A helical minibinder against a Bacillales DeoR family regulator

The binder covers a face of beta strands and a short neighboring helix on a DeoR family transcriptional regulator from Bacillales. The strands display hydrophobic side chains flanked by charged ones, and the helix presents a proline, a tyrosine and an aspartate.

Target sequence: MNELVASIRSEKSPLSGQSHRSSGNFSTEVLPTGTKRLLWEVVGGGVDPYDITFDVKKDVSGGSDPTELSGVISGNTSKVINARSLYIANPSGAQSSFIVNVYVVL

Starting binder: PPLLSLRRAARARLRALQRRIPPRRYRRFQRHMAARRARRRGRGNGNAITEDDLADDLFAVEIFIRTMERYLAARAAA

Folding the sequences together gives this model.
Amino acid sequence: MNELVASIRSEKSPLSGQSHRSSGNFSTEVLPTGTKRLLWEVVGGGVDPYDITFDVKKDVSGGSDPTELSGVISGNTSKVINARSLYIANPSGAQSSFIVNVYVVL
Amino acid sequence: PPLLSLRRAARARLRALQRRIPPRRYRRFQRHMAARRARRRGRGNGNAITEDDLADDLFAVEIFIRTMERYLAARAAA
């Protein structure tokens, strides 16, 4: 079983007054030793999870926030991202709020 | 190799699950997996599946199984 390192609630669309952000911030800065990849899971959203896509952006001071991952679907793995402050962006396909879980892959 | 044995076990779990879920959800998952394989072929390393590719596919299967188990549990409670 993979260790859960982050869990965040995303709205089905960007937050009021935001152009792309749909969640609060979460961190993947501190990961277990030997972590080789991250595994992304969607729970909820009122639809088949494979109908939901989202981006992951890094919340930086000044300038545009970099996109770390684009078009993520439940069950996707990614490279390790060591970041203090990430958020879910540009959600598409959900009928209601959903949870994004991030697991370690050793 | 251990990953190939795990792939065989995962396929057996999927066949058992397939009998319990709506066919459209299984077909959706199959399309997702096909898209993953297509992206791998576009990498320019030939058509070889790597150990990391196999592991990633097994994680996708595990996530699908957990998702369908949640779906079935929700239906049983309704």

The binder's third helix lies across target residues R37, L39 and E41, while its second and third helices both meet the target's Y50. All structures and effects on binding described here come from calculation, not experiment. Each mutant is built on and compared with the current lead, initially the starting binder.

Changing F to L at position 59 is predicted to weaken binding greatly. F59, in the third helix, rests against the target's L39 and V105, and the mutant has no reliable placement. Leucine is also hydrophobic, so that property alone seems insufficient here.

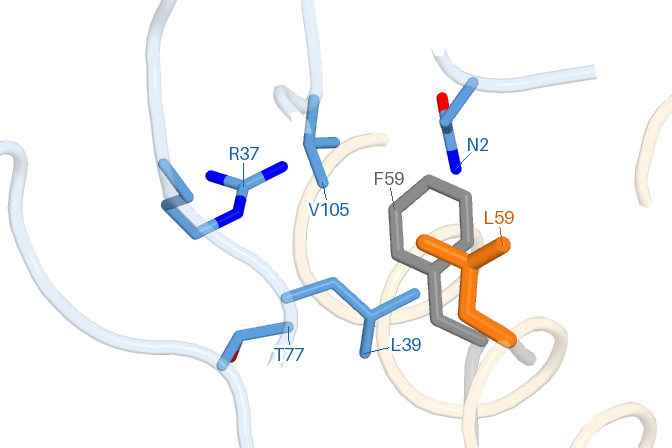
F to L at position 59, with the old side chain gray, the new one orange and target residues, including L39 and V105, blue. Each close-up shows one of several predicted models, with close polar atoms joined by dashes; the discussion ignores those that don't recur across predictions.

R to I at position 28 is also predicted to weaken binding sharply. From the second helix, R28 lies against the target's Y50, hydrogen bonds to its backbone and forms a salt bridge with neighboring D51. Isoleucine can make neither polar interaction, which may explain why no convincing complex emerges.

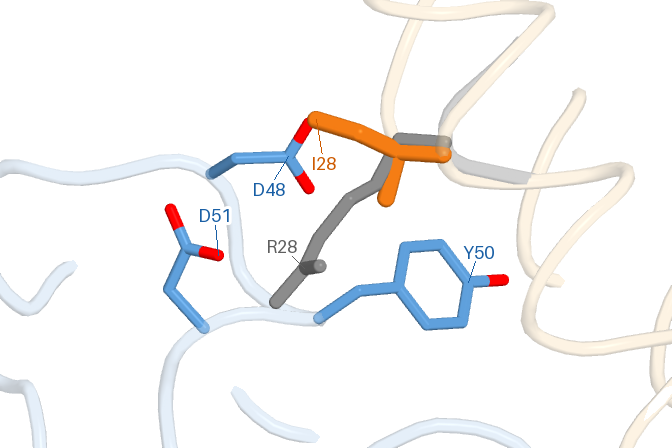
R to I at position 28, overlaid on the lead's pose beside target Y50 and D51.

With R to A at position 43, binding is predicted to weaken, and the binder's placement becomes uncertain. This second-helix arginine has no consistent partner on the target, so the contacts do not explain the loss.

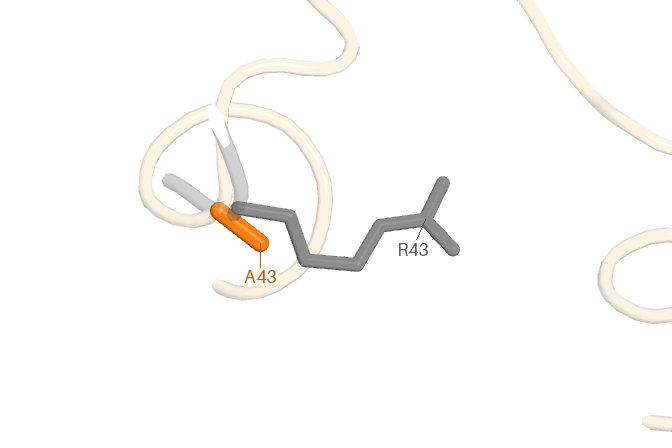
R to A at position 43, with no target residue near enough to draw.

D to Q at position 52 is predicted to weaken binding. D52, in the third helix, forms a salt bridge with the target's R37. Glutamine is polar but neutral, and the missing charge may be why this mutant cannot be placed with confidence.

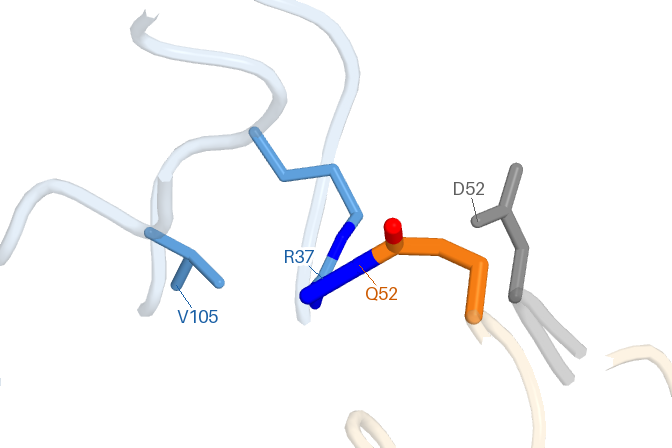
D to Q at position 52, near target R37 and V105.

F to S at position 59 is predicted to strengthen binding greatly. Serine keeps the contact with target L39 and gives up V105. A small polar residue may let the helix settle more comfortably than either bulky hydrophobic one, though size alone cannot explain why leucine fares worse than phenylalanine. This mutant becomes the current lead.

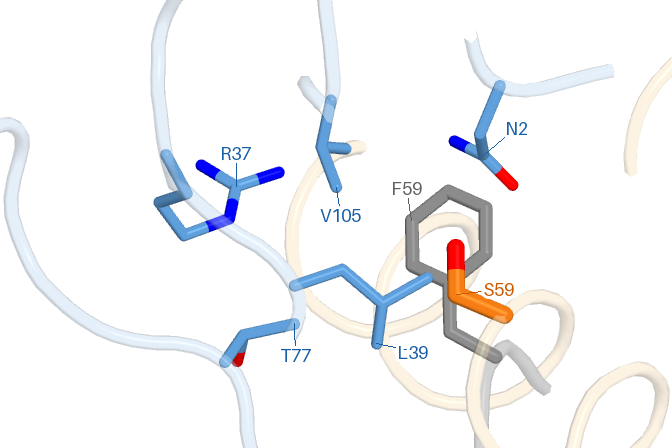
F to S at position 59, near target N2, L39 and V105.

Changing I to A at position 63 is predicted to weaken binding severely. I63 reaches from the third helix to the target's L39, E41 and G75. Alanine's single methyl group probably leaves that space unfilled, and no dependable binding mode is found.

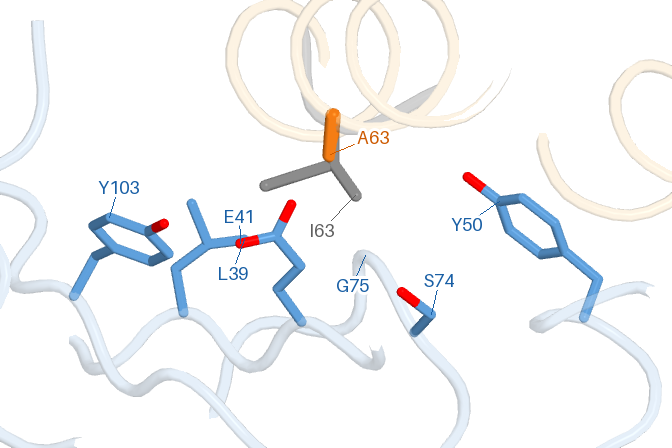
I to A at position 63, overlaid on the lead's pose beside target L39, E41 and G75.

A to S at position 60 is predicted to strengthen binding. Alanine only grazes the target's Y50 and G75, whereas serine's hydroxyl hydrogen bonds to the G75 backbone. Elsewhere, binder S59 gains a hydrogen bond to target N2 and binder T67 meets target Y50, while the binder's D52 and R70 lose contact with target R37 and V43, respectively. The benefit may reflect both the new bond and this wider adjustment. The current lead now carries S59 and S60.

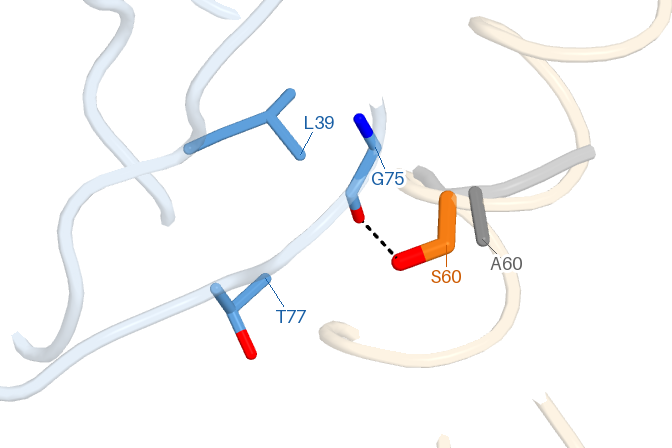
A to S at position 60, near target L39, G75 and T77.

F to V at position 64 is predicted to weaken binding substantially. F64 presses against the target's Y50 and hydrogen bonds to it through the binder backbone. Valine likely lacks the reach and broad surface needed to meet the tyrosine ring, and the mutant's position is unresolved.

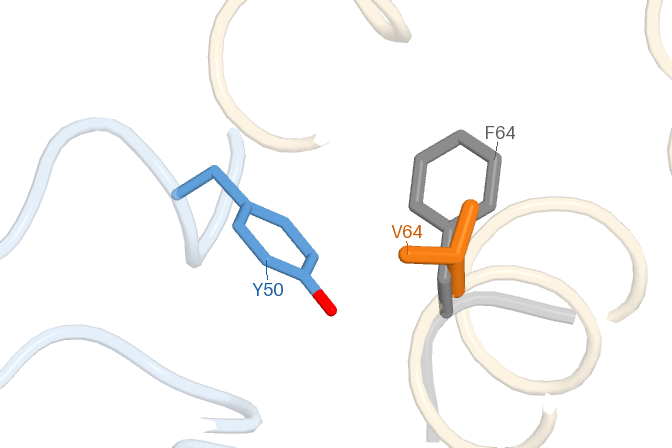
F to V at position 64, overlaid on the lead's pose beside target Y50.

I to V at position 63 leaves predicted binding about the same. Valine touches the same target residues, L39, E41 and G75, suggesting that a branched hydrophobic side chain can be one carbon shorter and still serve. The current lead keeps isoleucine.

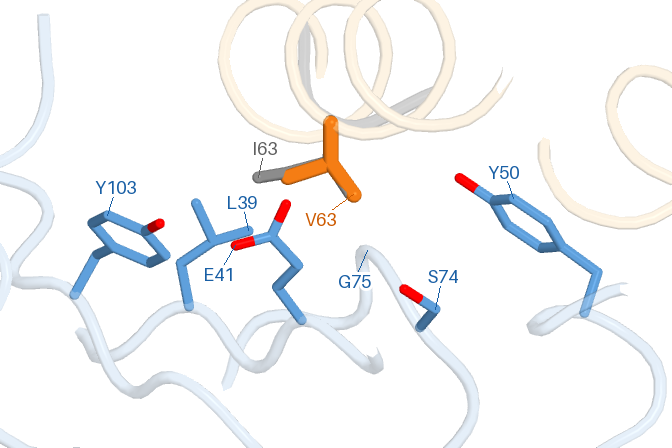
I to V at position 63, near target L39, E41 and G75.

With I to N at position 63, binding is predicted to weaken greatly, and no clear arrangement replaces the old contacts. Asparagine is close to isoleucine in size, but its amide probably pays a price for leaving water to sit against the target's L39.

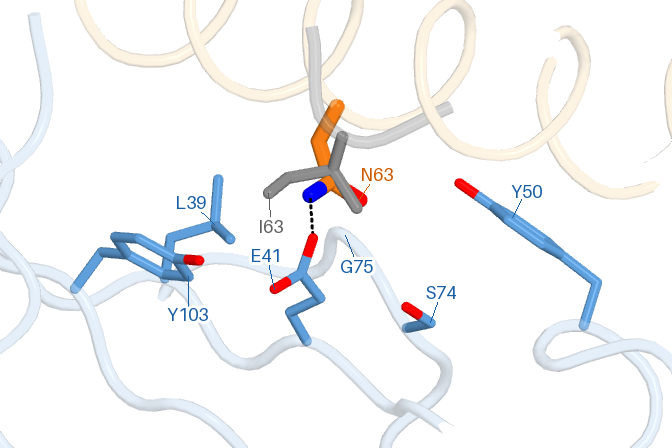
I to N at position 63, among target L39, E41 and G75.

I to R at position 63 is likewise predicted to weaken binding sharply. Although the target's E41 offers an opposite charge, the mutant finds no reliable fit. Arginine may be too long and polar for a site that, across these substitutions, appears to prefer compact, branched hydrophobic residues.

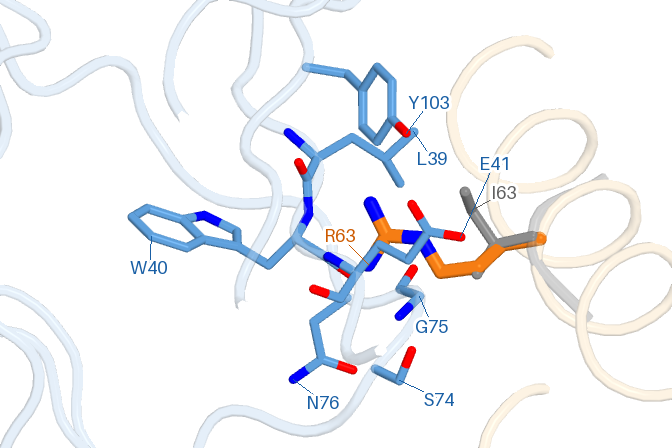
I to R at position 63, overlaid on the lead's pose near target L39, E41 and N76.

Changing T to V at position 67 is predicted to weaken binding greatly. T67 sits against the target's P49 and Y50, and the valine mutant cannot be reliably positioned. The two side chains have nearly the same shape, which points to a role for the hydroxyl, but the contacts do not reveal one.

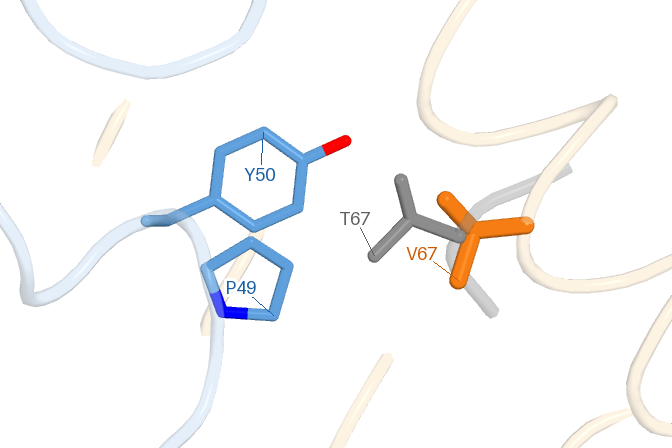
T to V at position 67, beside target P49 and Y50.

R to Q at position 25 is predicted to weaken binding severely. In the current lead, this second-helix arginine lies against the target's D48 and forms a salt bridge with it. Glutamine is shorter and uncharged, a plausible reason why the complex becomes poorly defined.

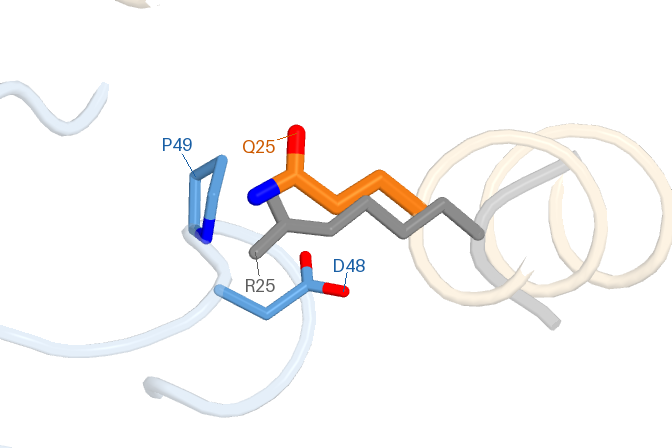
R to Q at position 25, near target D48 and P49.

For R to H at position 36, binding is predicted to weaken. Arginine hydrogen bonds to the backbone of target G75, whereas histidine bonds to target T77. Binder R70 regains contact with target V43, but binder R66 loses its salt bridge to target E41. The new interactions apparently do not repay those lost.

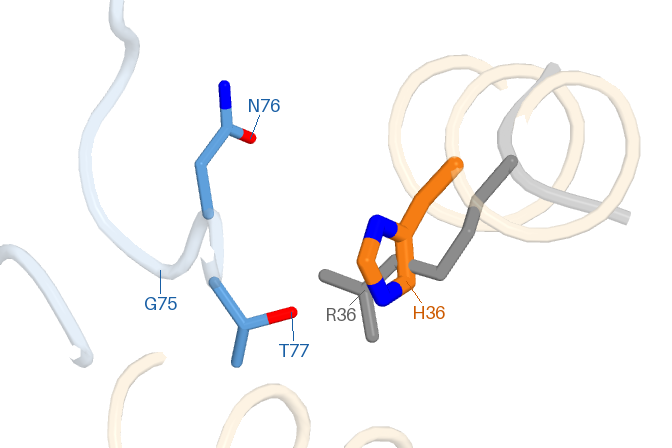
R to H at position 36, near target G75, N76 and T77.

R to A at position 66 is predicted to weaken binding greatly. Besides pairing with the target's E41, R66 hydrogen bonds to the target's Y103. Alanine can do neither and yields no trustworthy placement, suggesting that these links help secure the third helix.

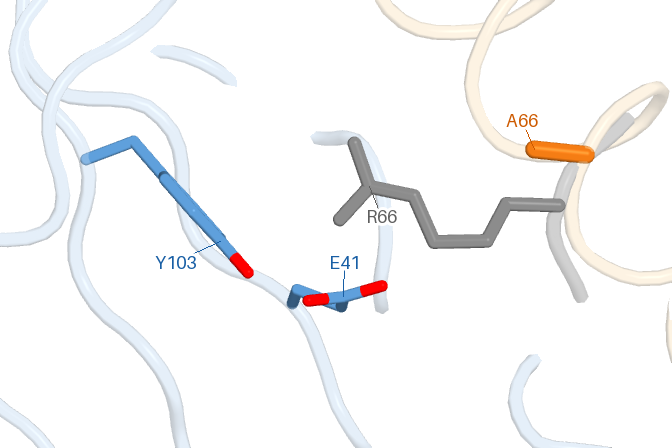
R to A at position 66, beside target E41 and Y103.

Changing D to T at position 56 is predicted to weaken binding sharply. D56 nestles against the target's R37 and T77, forming a salt bridge with the arginine. Threonine has no charge to offer it, which may account for the mutant's uncertain fit.

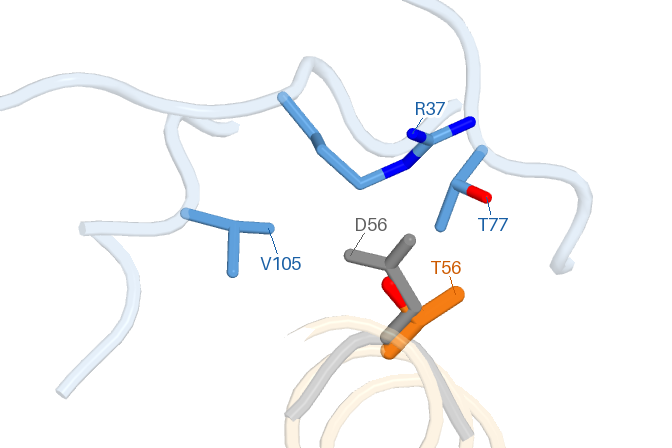
D to T at position 56, near target R37 and T77.

S to F at position 59, restoring the starting residue, is predicted to weaken binding greatly. Phenylalanine touches the target's N2, L39, Y103 and V105 but forfeits serine's hydrogen bond to N2. The binder's D52 and R70 recover target R37 and V43, while its H32 loses target I73, its I63 loses target G75 and its R66 loses the salt bridge to target E41. The ring seems to win its own contacts at the expense of the surrounding interface.

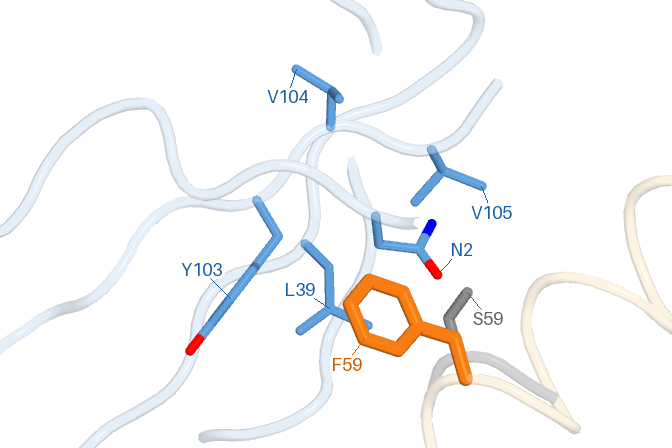
S to F at position 59, among target N2, L39, Y103 and V105.

The best design overall carries F to S at position 59 and A to S at position 60, and is predicted to bind far more strongly than the start, with a confidently modelled interface.

Final binder: PPLLSLRRAARARLRALQRRIPPRRYRRFQRHMAARRARRRGRGNGNAITEDDLADDLSSVEIFIRTMERYLAARAAA

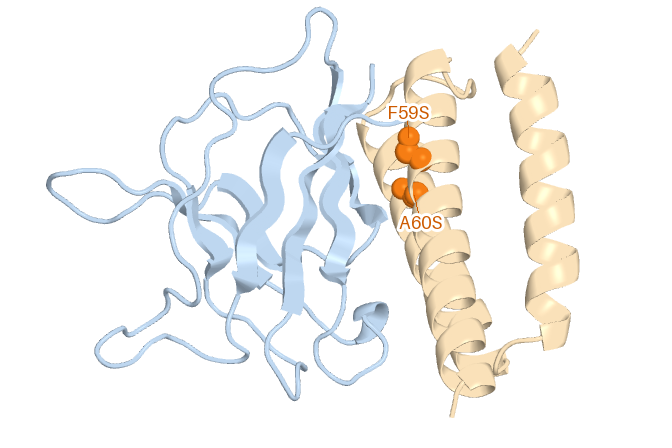
The final complex, with the target pale blue, the binder pale orange and the changed side chains, S59 and S60, as orange spheres.

On this target, the predictions favor serines at binder positions 59 and 60, hydrogen bonding to target N2 and the backbone of target G75, beside isoleucine or valine at 63 over target L39. Around the target's P49 and Y50, they favor keeping the binder's aromatic F64 and its T67.

They also favor complementary charges around this center: binder R25, R28 and R66 facing target D48, D51 and E41, and binder D56 facing target R37. Binder D52, tested only while paired with target R37, ends up paired with target K36, and binder R36 reaches the target backbone at G75. The changes to avoid are those that remove these charges or the binder's R43, put phenylalanine or leucine at 59, make 63 tiny, polar or charged, or place valine at 64 or 67.